Our target was 2-amino-4-hydroxy-6-hydroxymethyldihydropteridine diphosphokinase.

Target sequence: MAQVFLGIGSNTDREKHIRAGLKAIAKSFTWQQRSRIFRSASVGFSGSDFYNLVVEVITNLSVTEVLAECKRIEQENGRIPGSAKFSPRTLDIDVLLYDDVIREQQPQLPRGEILENAFVLWPLAEIAGHHLHPLLNVSYEQLWEQYQQTHKDSPQQLEPISDTSWLEG

Starting minibinder sequence: MLKDNLTGEEREMVAKAIQAAYQKYLADYVASGGDRKLELKLTKKLYRQALKDRRELFKQFGLRDKSVLR

The two are predicted to dock like this:
């Protein structure tokens, strides 16, 4: 059984697509937990703000099979392979971590966005704060604290949303 | 689950090398003034350096790094 962390995002019909995406993830993998859902500002186009979260799952699938399954779920939620670079993002599912695997070929594991984007790091640290980054040997809680210190002069446009009733059946 | 065969001493040597690379990354990022484009380059450099240092140490120890997947 492998422990996997998935980064989830949407900026188009985001409640619909995140709800559908999370349901599909729970069917394909053994669900463990999710972070809060965070709202982040849209940059570079006139779409709605993003919703982002991180999900922890357990699976018997290999790294390659997890990558393929995540791509299948994206495609079922309106993601067209090779879509224009300014297309709306209906559903993004990124594999952030697969156990302690260090994968050199693309997509890289641990995923680089863990260090680069608060909308990945904050939700990851929220549910996996005591876990160590497989390559850096620093906890995600510590990485988040250091990220906030190094970015204190760049006001974040990231906050948890308060209403998640749209996920409950 | 992937595991290594490092001794406690060997784990400490890997951890120290990686921590040194990480501390340099933090210092370089602070010195950059928070430039987003430079931050992305520094992150790529950190991953490359950390992986290089890890590989060199595993080679010195005579051990295969079972965590690395190609």

Every structure and binding outcome here came from computation rather than experiment.

The first variant carried L40R, in the binder's second helix, where leucine had rested against the target's Glu116. With L40R, predicted binding improved. Arginine kept that contact, while the binder's Arg36 gained hydrogen bonds to target Tyr147 and His151, and its Glu39 met target Glu116. A positive side chain probably suited this acidic neighbor better than a hydrocarbon did. This variant became the parent sequence.

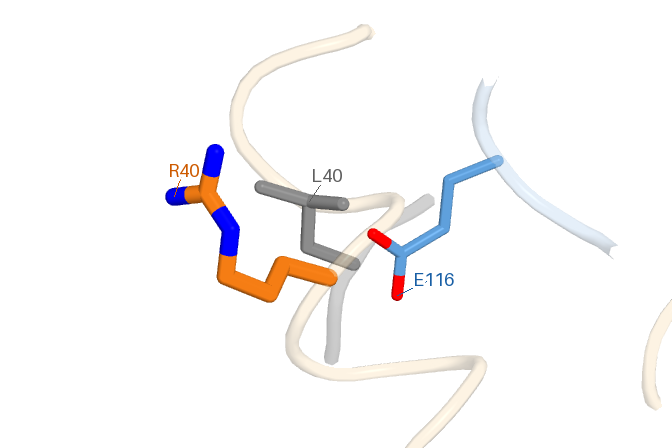
L40R beside target Glu116, with the old side chain gray, the new one orange and target residues blue. Dashes in these pictures mark polar contacts in a single prediction; the text goes by what most predictions agree on, which may be fewer bonds.

Next came S67N, in the binder's tail loop, where serine made a backbone-to-backbone hydrogen bond with target Ile102. The predicted effect on binding was essentially null, so the parent sequence stayed. Asparagine preserved the bond and added contact with target Asp100. A main-chain interaction presumably depended little on the side chain attached.

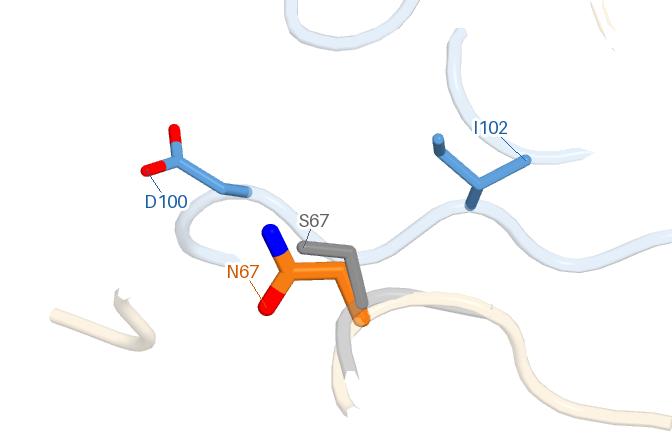
S67N with the target's Asp100 and Ile102.

R55Y replaced a second-helix arginine that formed a salt bridge with target Glu104. So, how did it compare with the parent sequence? The two were predicted to bind about equally, and Arg55 remained. Tyrosine found no lasting contact, although binder Leu51 picked up target Leu135. The bridge may have been worth little, as is common when water competes for the charges.

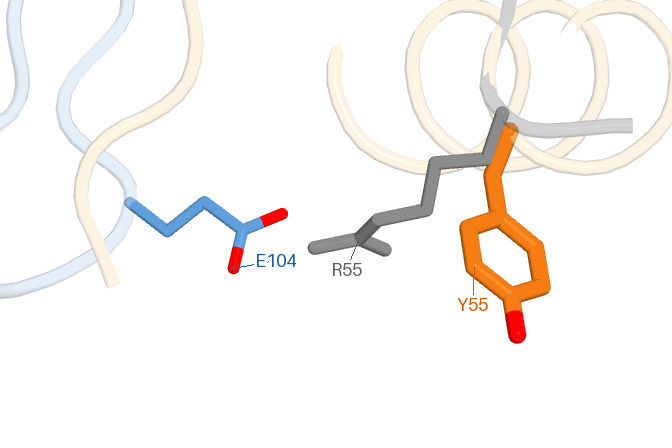
R55Y with the target's Glu104.

Back in the tail, L69E changed a leucine that touched target Val101 and Arg103 and shared backbone hydrogen bonds with Ile102 and Glu104. Relative to the parent sequence, the modelled interaction was neither stronger nor weaker, and the change was dropped. Glutamate formed a salt bridge with target Arg103 but gave up the Val101 contact and the Glu104 bond. Perhaps gains and losses cancelled.

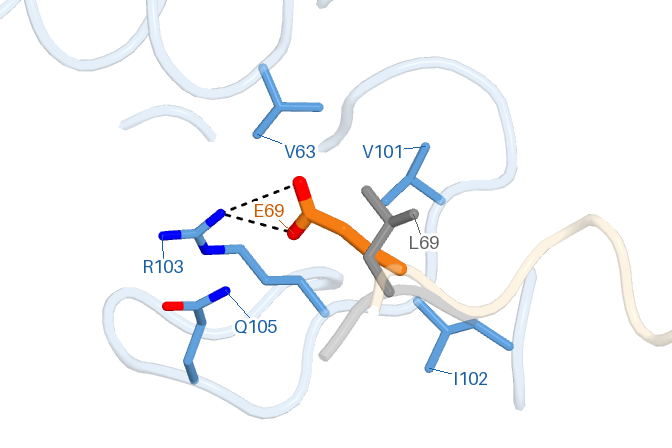
L69E among target Val101, Ile102 and Arg103.

R36L, in the second helix, replaced an arginine that hydrogen-bonded to target Tyr147, His151 and the backbone of Glu116. This variant was expected to bind less tightly than the parent sequence and was set aside. Leucine held no consistent contact with the target, and binder Arg40 lost its packing against target Glu116. The likely reason was that leucine had neither arginine's reach nor its hydrogen-bond donors.

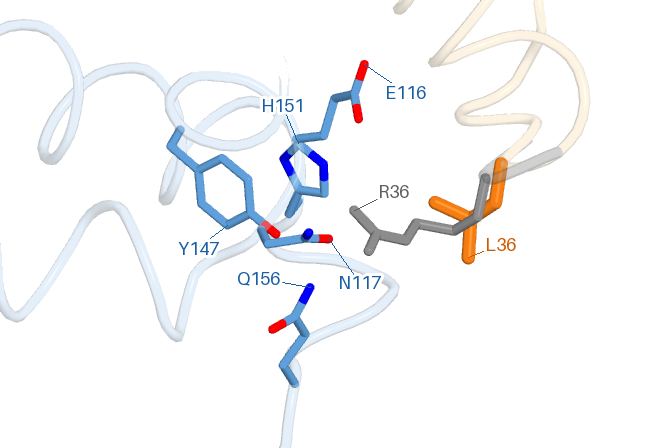
R36L with target Glu116, Tyr147 and His151.

L69M returned to the tail leucine lying against target Val101 and Arg103. With L69M, computed binding held steady, and leucine stayed. Methionine kept those contacts and the backbone bonds, and also reached target Val63. That extra nonpolar contact apparently added little.

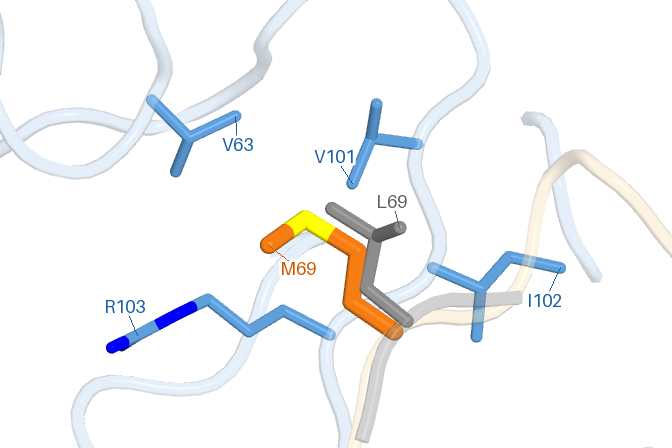
L69M among target Val63, Val101, Ile102 and Arg103.

In the first helix, Y29S removed a tyrosine that lay against target Thr150 and His151 and hydrogen-bonded to the histidine. The predicted effect was neutral, and the change was not kept. Serine only grazed those residues, while binder Val30 gained contact with target Thr150, possibly compensating. Notice that binder Arg36 also lost its bonds to target Tyr147 and His151. Its bond to the target's Glu116 backbone may therefore have mattered more.

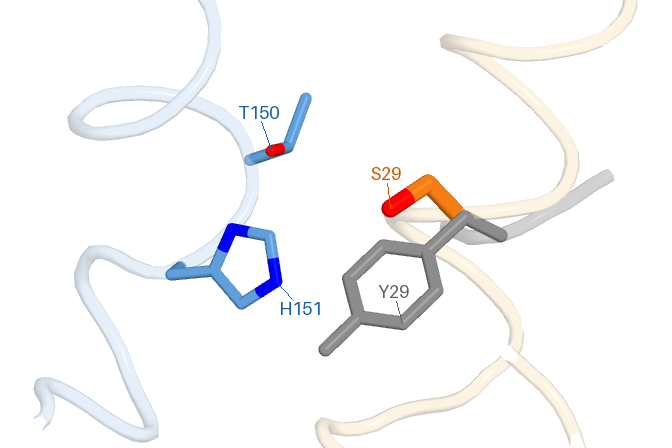
Y29S beside target Thr150 and His151.

R40K exchanged the second-helix arginine resting on target Glu116 for another positive residue. Set against the parent sequence, then, this variant was predicted to bind about the same, and Arg40 stayed. Lysine formed salt bridges with target Glu113 and Glu116. Since arginine had beaten leucine and lysine matched arginine, charge seemed more important here than exact shape.

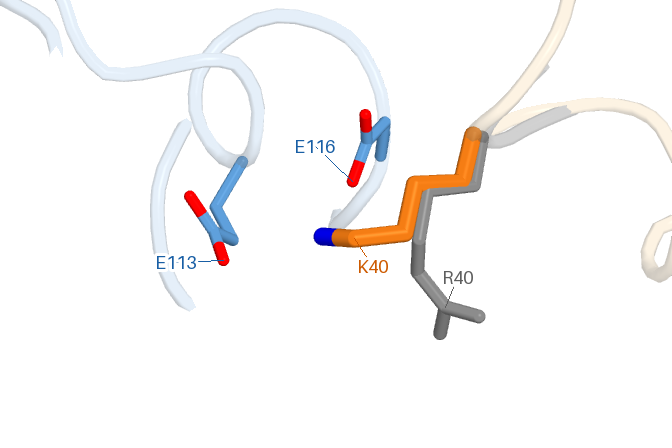
R40K with target Glu113 and Glu116.

Farther along that helix, L51D replaced a leucine that leaned on target Glu104. Relative to the parent sequence, it made the predicted interaction weaker and was discarded. Aspartate touched target Leu135 but put its negative charge close to Glu104. Binder Tyr47 and Val68 also lost contact with target Gln108 and Glu104, respectively. Repulsion, together with the loss of nonpolar surface, was a plausible cause.

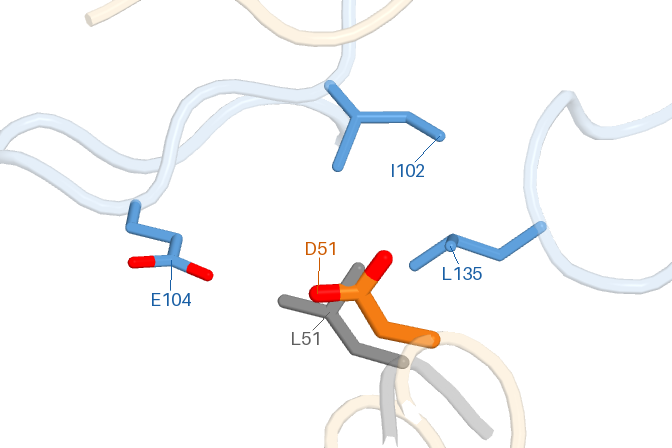
L51D among target Ile102, Glu104 and Leu135.

L69K put lysine in place of the tail leucine that contacted target Val101 and Arg103. The variant was expected to bind about as well as the parent sequence, which was retained. Lysine kept the contact with target Val101 and the backbone bonds to Ile102 and Glu104. Acidic, nonpolar and basic replacements had all been tolerated, suggesting that this position worked mainly through its backbone.

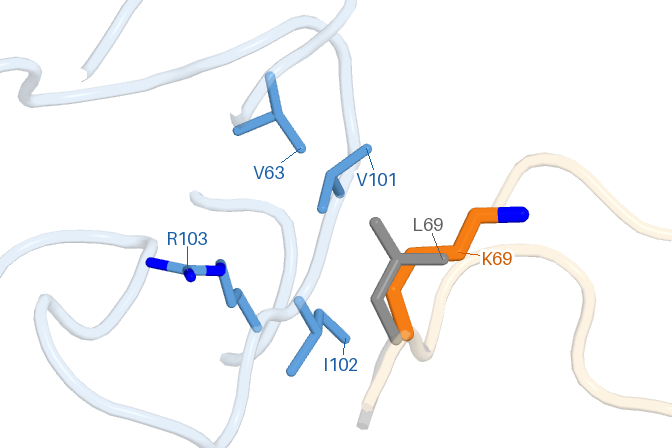
L69K with target Val63, Val101, Ile102 and Arg103.

A15R enlarged a first-helix alanine that only brushed target Asn137. With A15R, predicted binding stayed level, so alanine remained. Arginine settled on no target partner, which probably explained why its added length and charge made little difference.

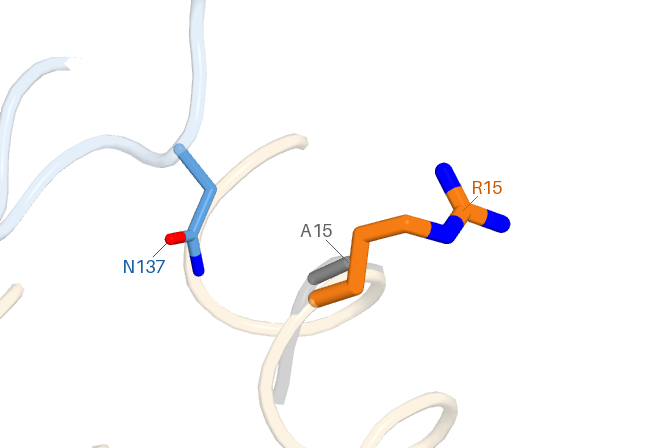
A15R with the target's Asn137.

Also in the first helix, L26Y replaced a leucine that sat against target Gln146. The predicted effect on binding was strongly unfavorable, and leucine was kept. Tyrosine made only glancing contact with target Gln146, Gln149 and Thr150. Binder Tyr22 lost target Val138 and engaged Gln146, while binder Thr43 lost its hydrogen bond to target Glu116. The bulkier ring may have disturbed how the helices were seated, though these shifts did not fully explain so large a drop.

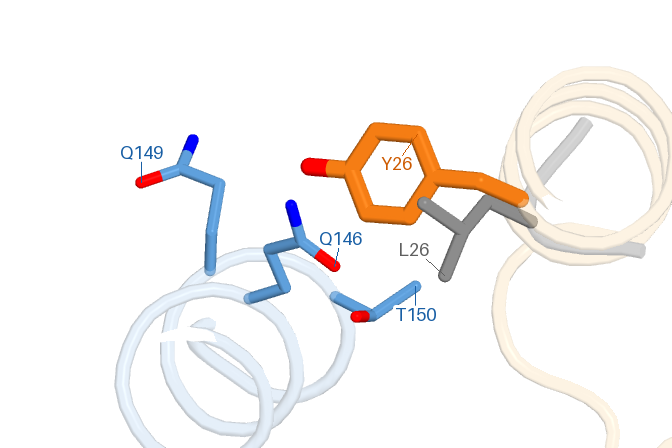
L26Y with target Gln146, Gln149 and Thr150.

M1I changed the binder's opening loop residue, a methionine touching target Asp99. So, variant versus parent sequence: predicted binding was about the same, and methionine stayed. Isoleucine had no persistent contact, while binder Val30 and Ser67 picked up target Thr150 and Asp100, respectively. Chain ends are often mobile, so the original contact may have counted for little.

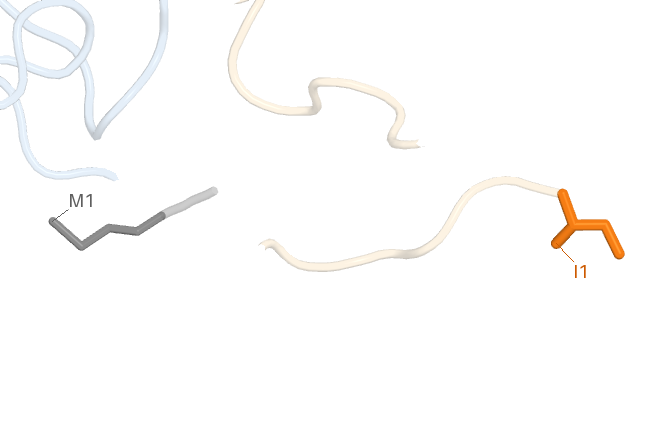
M1I, with the old binder laid onto the new pose and no target residue near enough to draw.

T43K altered a second-helix threonine nestled against target Gly112, Leu115 and Glu116, with a hydrogen bond to that glutamate. Relative to the parent sequence, the computed interaction was weaker, so threonine remained. Lysine touched target Leu115 and Glu116 and bonded to their backbones, but the Gly112 contact disappeared, as did binder Tyr47's packing against target His133. Even beside an acidic residue, a compact fit seemed to matter more here than positive charge.

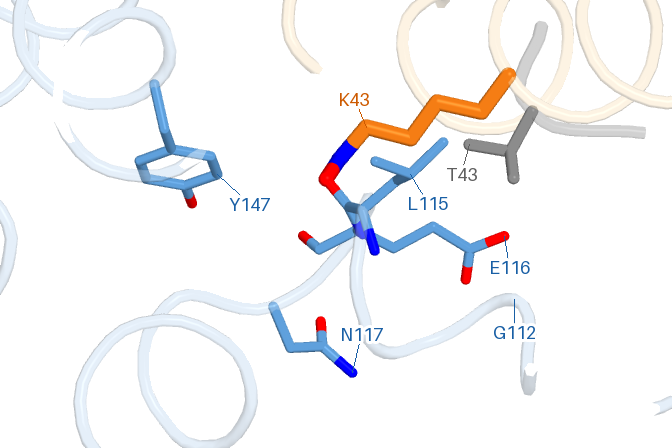
T43K among target Gly112, Leu115 and Glu116.

At the tip of the tail, R70Q replaced an arginine whose backbone hydrogen-bonded to target Gln105. This variant was expected to bind as well as the parent sequence and was not carried forward. Glutamine merely skimmed target Glu104 and Gln105, suggesting that the terminal bond was dispensable.

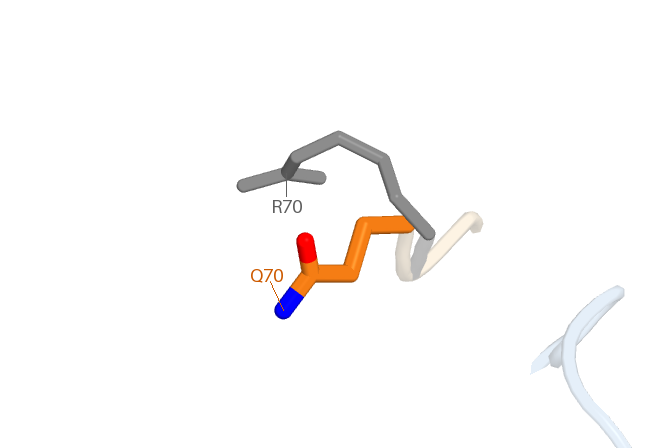
R70Q, with no target residue close enough to be shown.

S67A removed the hydroxyl from the tail serine whose backbone paired with target Ile102. With S67A, modelled binding was essentially unchanged, and serine stayed. Alanine maintained the backbone bond just as asparagine had, which again pointed to a minor role for this side chain.

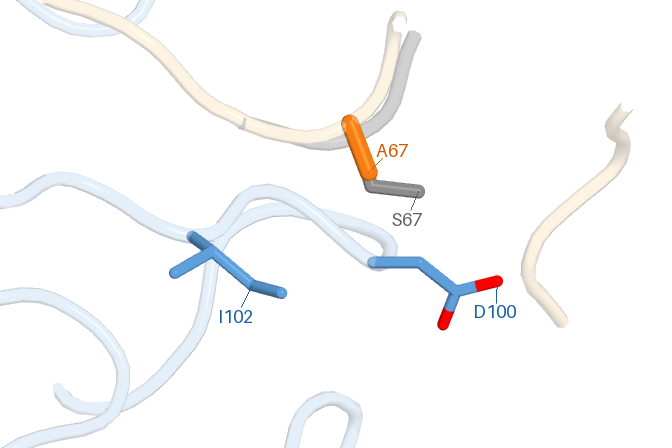
S67A beside target Asp100 and Ile102.

R55E reversed the charge of the second-helix arginine that paired with target Glu104. Its predicted effect on binding was negligible, and the parent sequence stood. The new glutamate sat near the like charge of target Glu104, and binder Val68 and Arg70 lost contacts. Those contacts did not explain why an acid was tolerated here but not at binder position 51; greater exposure to water was one possibility.

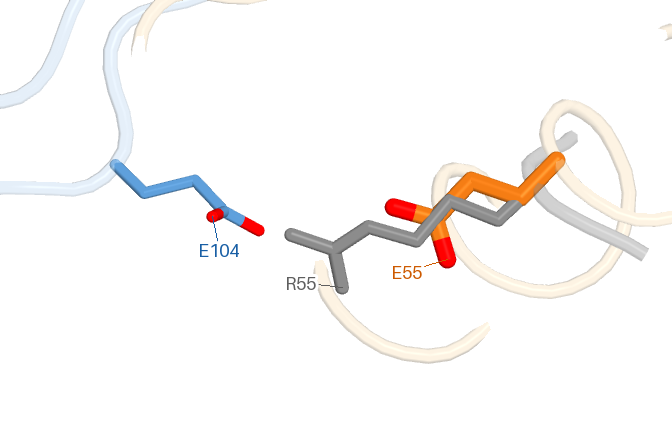
R55E with the target's Glu104.

R55H put histidine in place of that same arginine, the salt-bridge partner of target Glu104. Side by side, variant and parent sequence were predicted to bind alike, and arginine remained. Histidine made no stable target contact, while binder Leu51 gained target Ile102 and Leu135. As with tyrosine and glutamate, the salt bridge appeared optional.

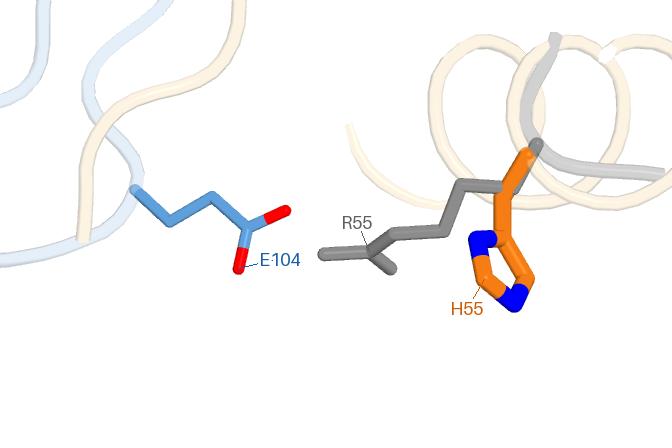
R55H with the target's Glu104.

In the first helix, I18S replaced an isoleucine that rested on target Leu136. Relative to the parent sequence, it made the predicted interaction stronger, and the change was kept. Serine still touched target Leu136, and it hydrogen-bonded to Asn137 and the backbones of Leu135 and Leu136. Binder Gln19 gained a bond to the target's Asn137 backbone, and binder Ala15 and Tyr22 settled against target Asn137 and Gln146, respectively. A small hydroxyl-bearing residue probably let the helix fit this target loop more closely while satisfying its polar groups.

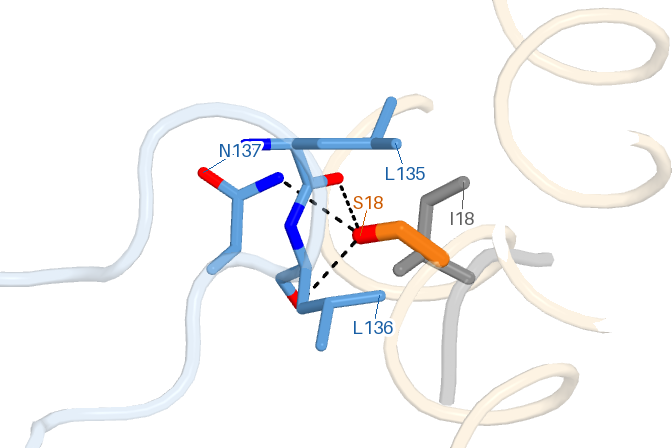
I18S with target Leu135, Leu136 and Asn137.

The best design overall thus carried L40R/I18S. It was predicted to bind far better than the start, and its interface was modelled with confidence.

Its sequence: MLKDNLTGEEREMVAKASQAAYQKYLADYVASGGDRKLERKLTKKLYRQALKDRRELFKQFGLRDKSVLR

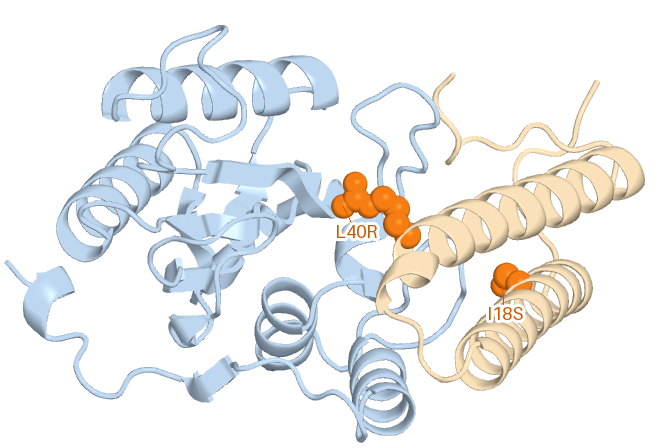
The whole final complex, with the target pale blue, the binder pale orange and the side chains that differ from the start as orange spheres.

So what did this target want from a binder? In the first helix, the predictions favored a small hydrogen-bonding residue at position 18, facing the target loop from Leu135 to Asn137, and leucine at 26, against target Gln146. In the second, they favored a long hydrogen-bond donor at 36, a positive charge at 40 and a compact threonine at 43, all around target Glu116, along with a nonpolar residue at 51. Binder Tyr22 and Tyr47 also made broad contacts, although no variant tested them.

The tail seemed to rely on backbone pairing around target Ile102. Its positions 67, 69 and 70 accepted every replacement tried, as did binder positions 1, 15, 29 and 55. What the predictions argued against was leucine at 36 or 40, isoleucine at 18, a long lysine at 43, an acid at 51 and, most strongly, a bulky tyrosine at 26.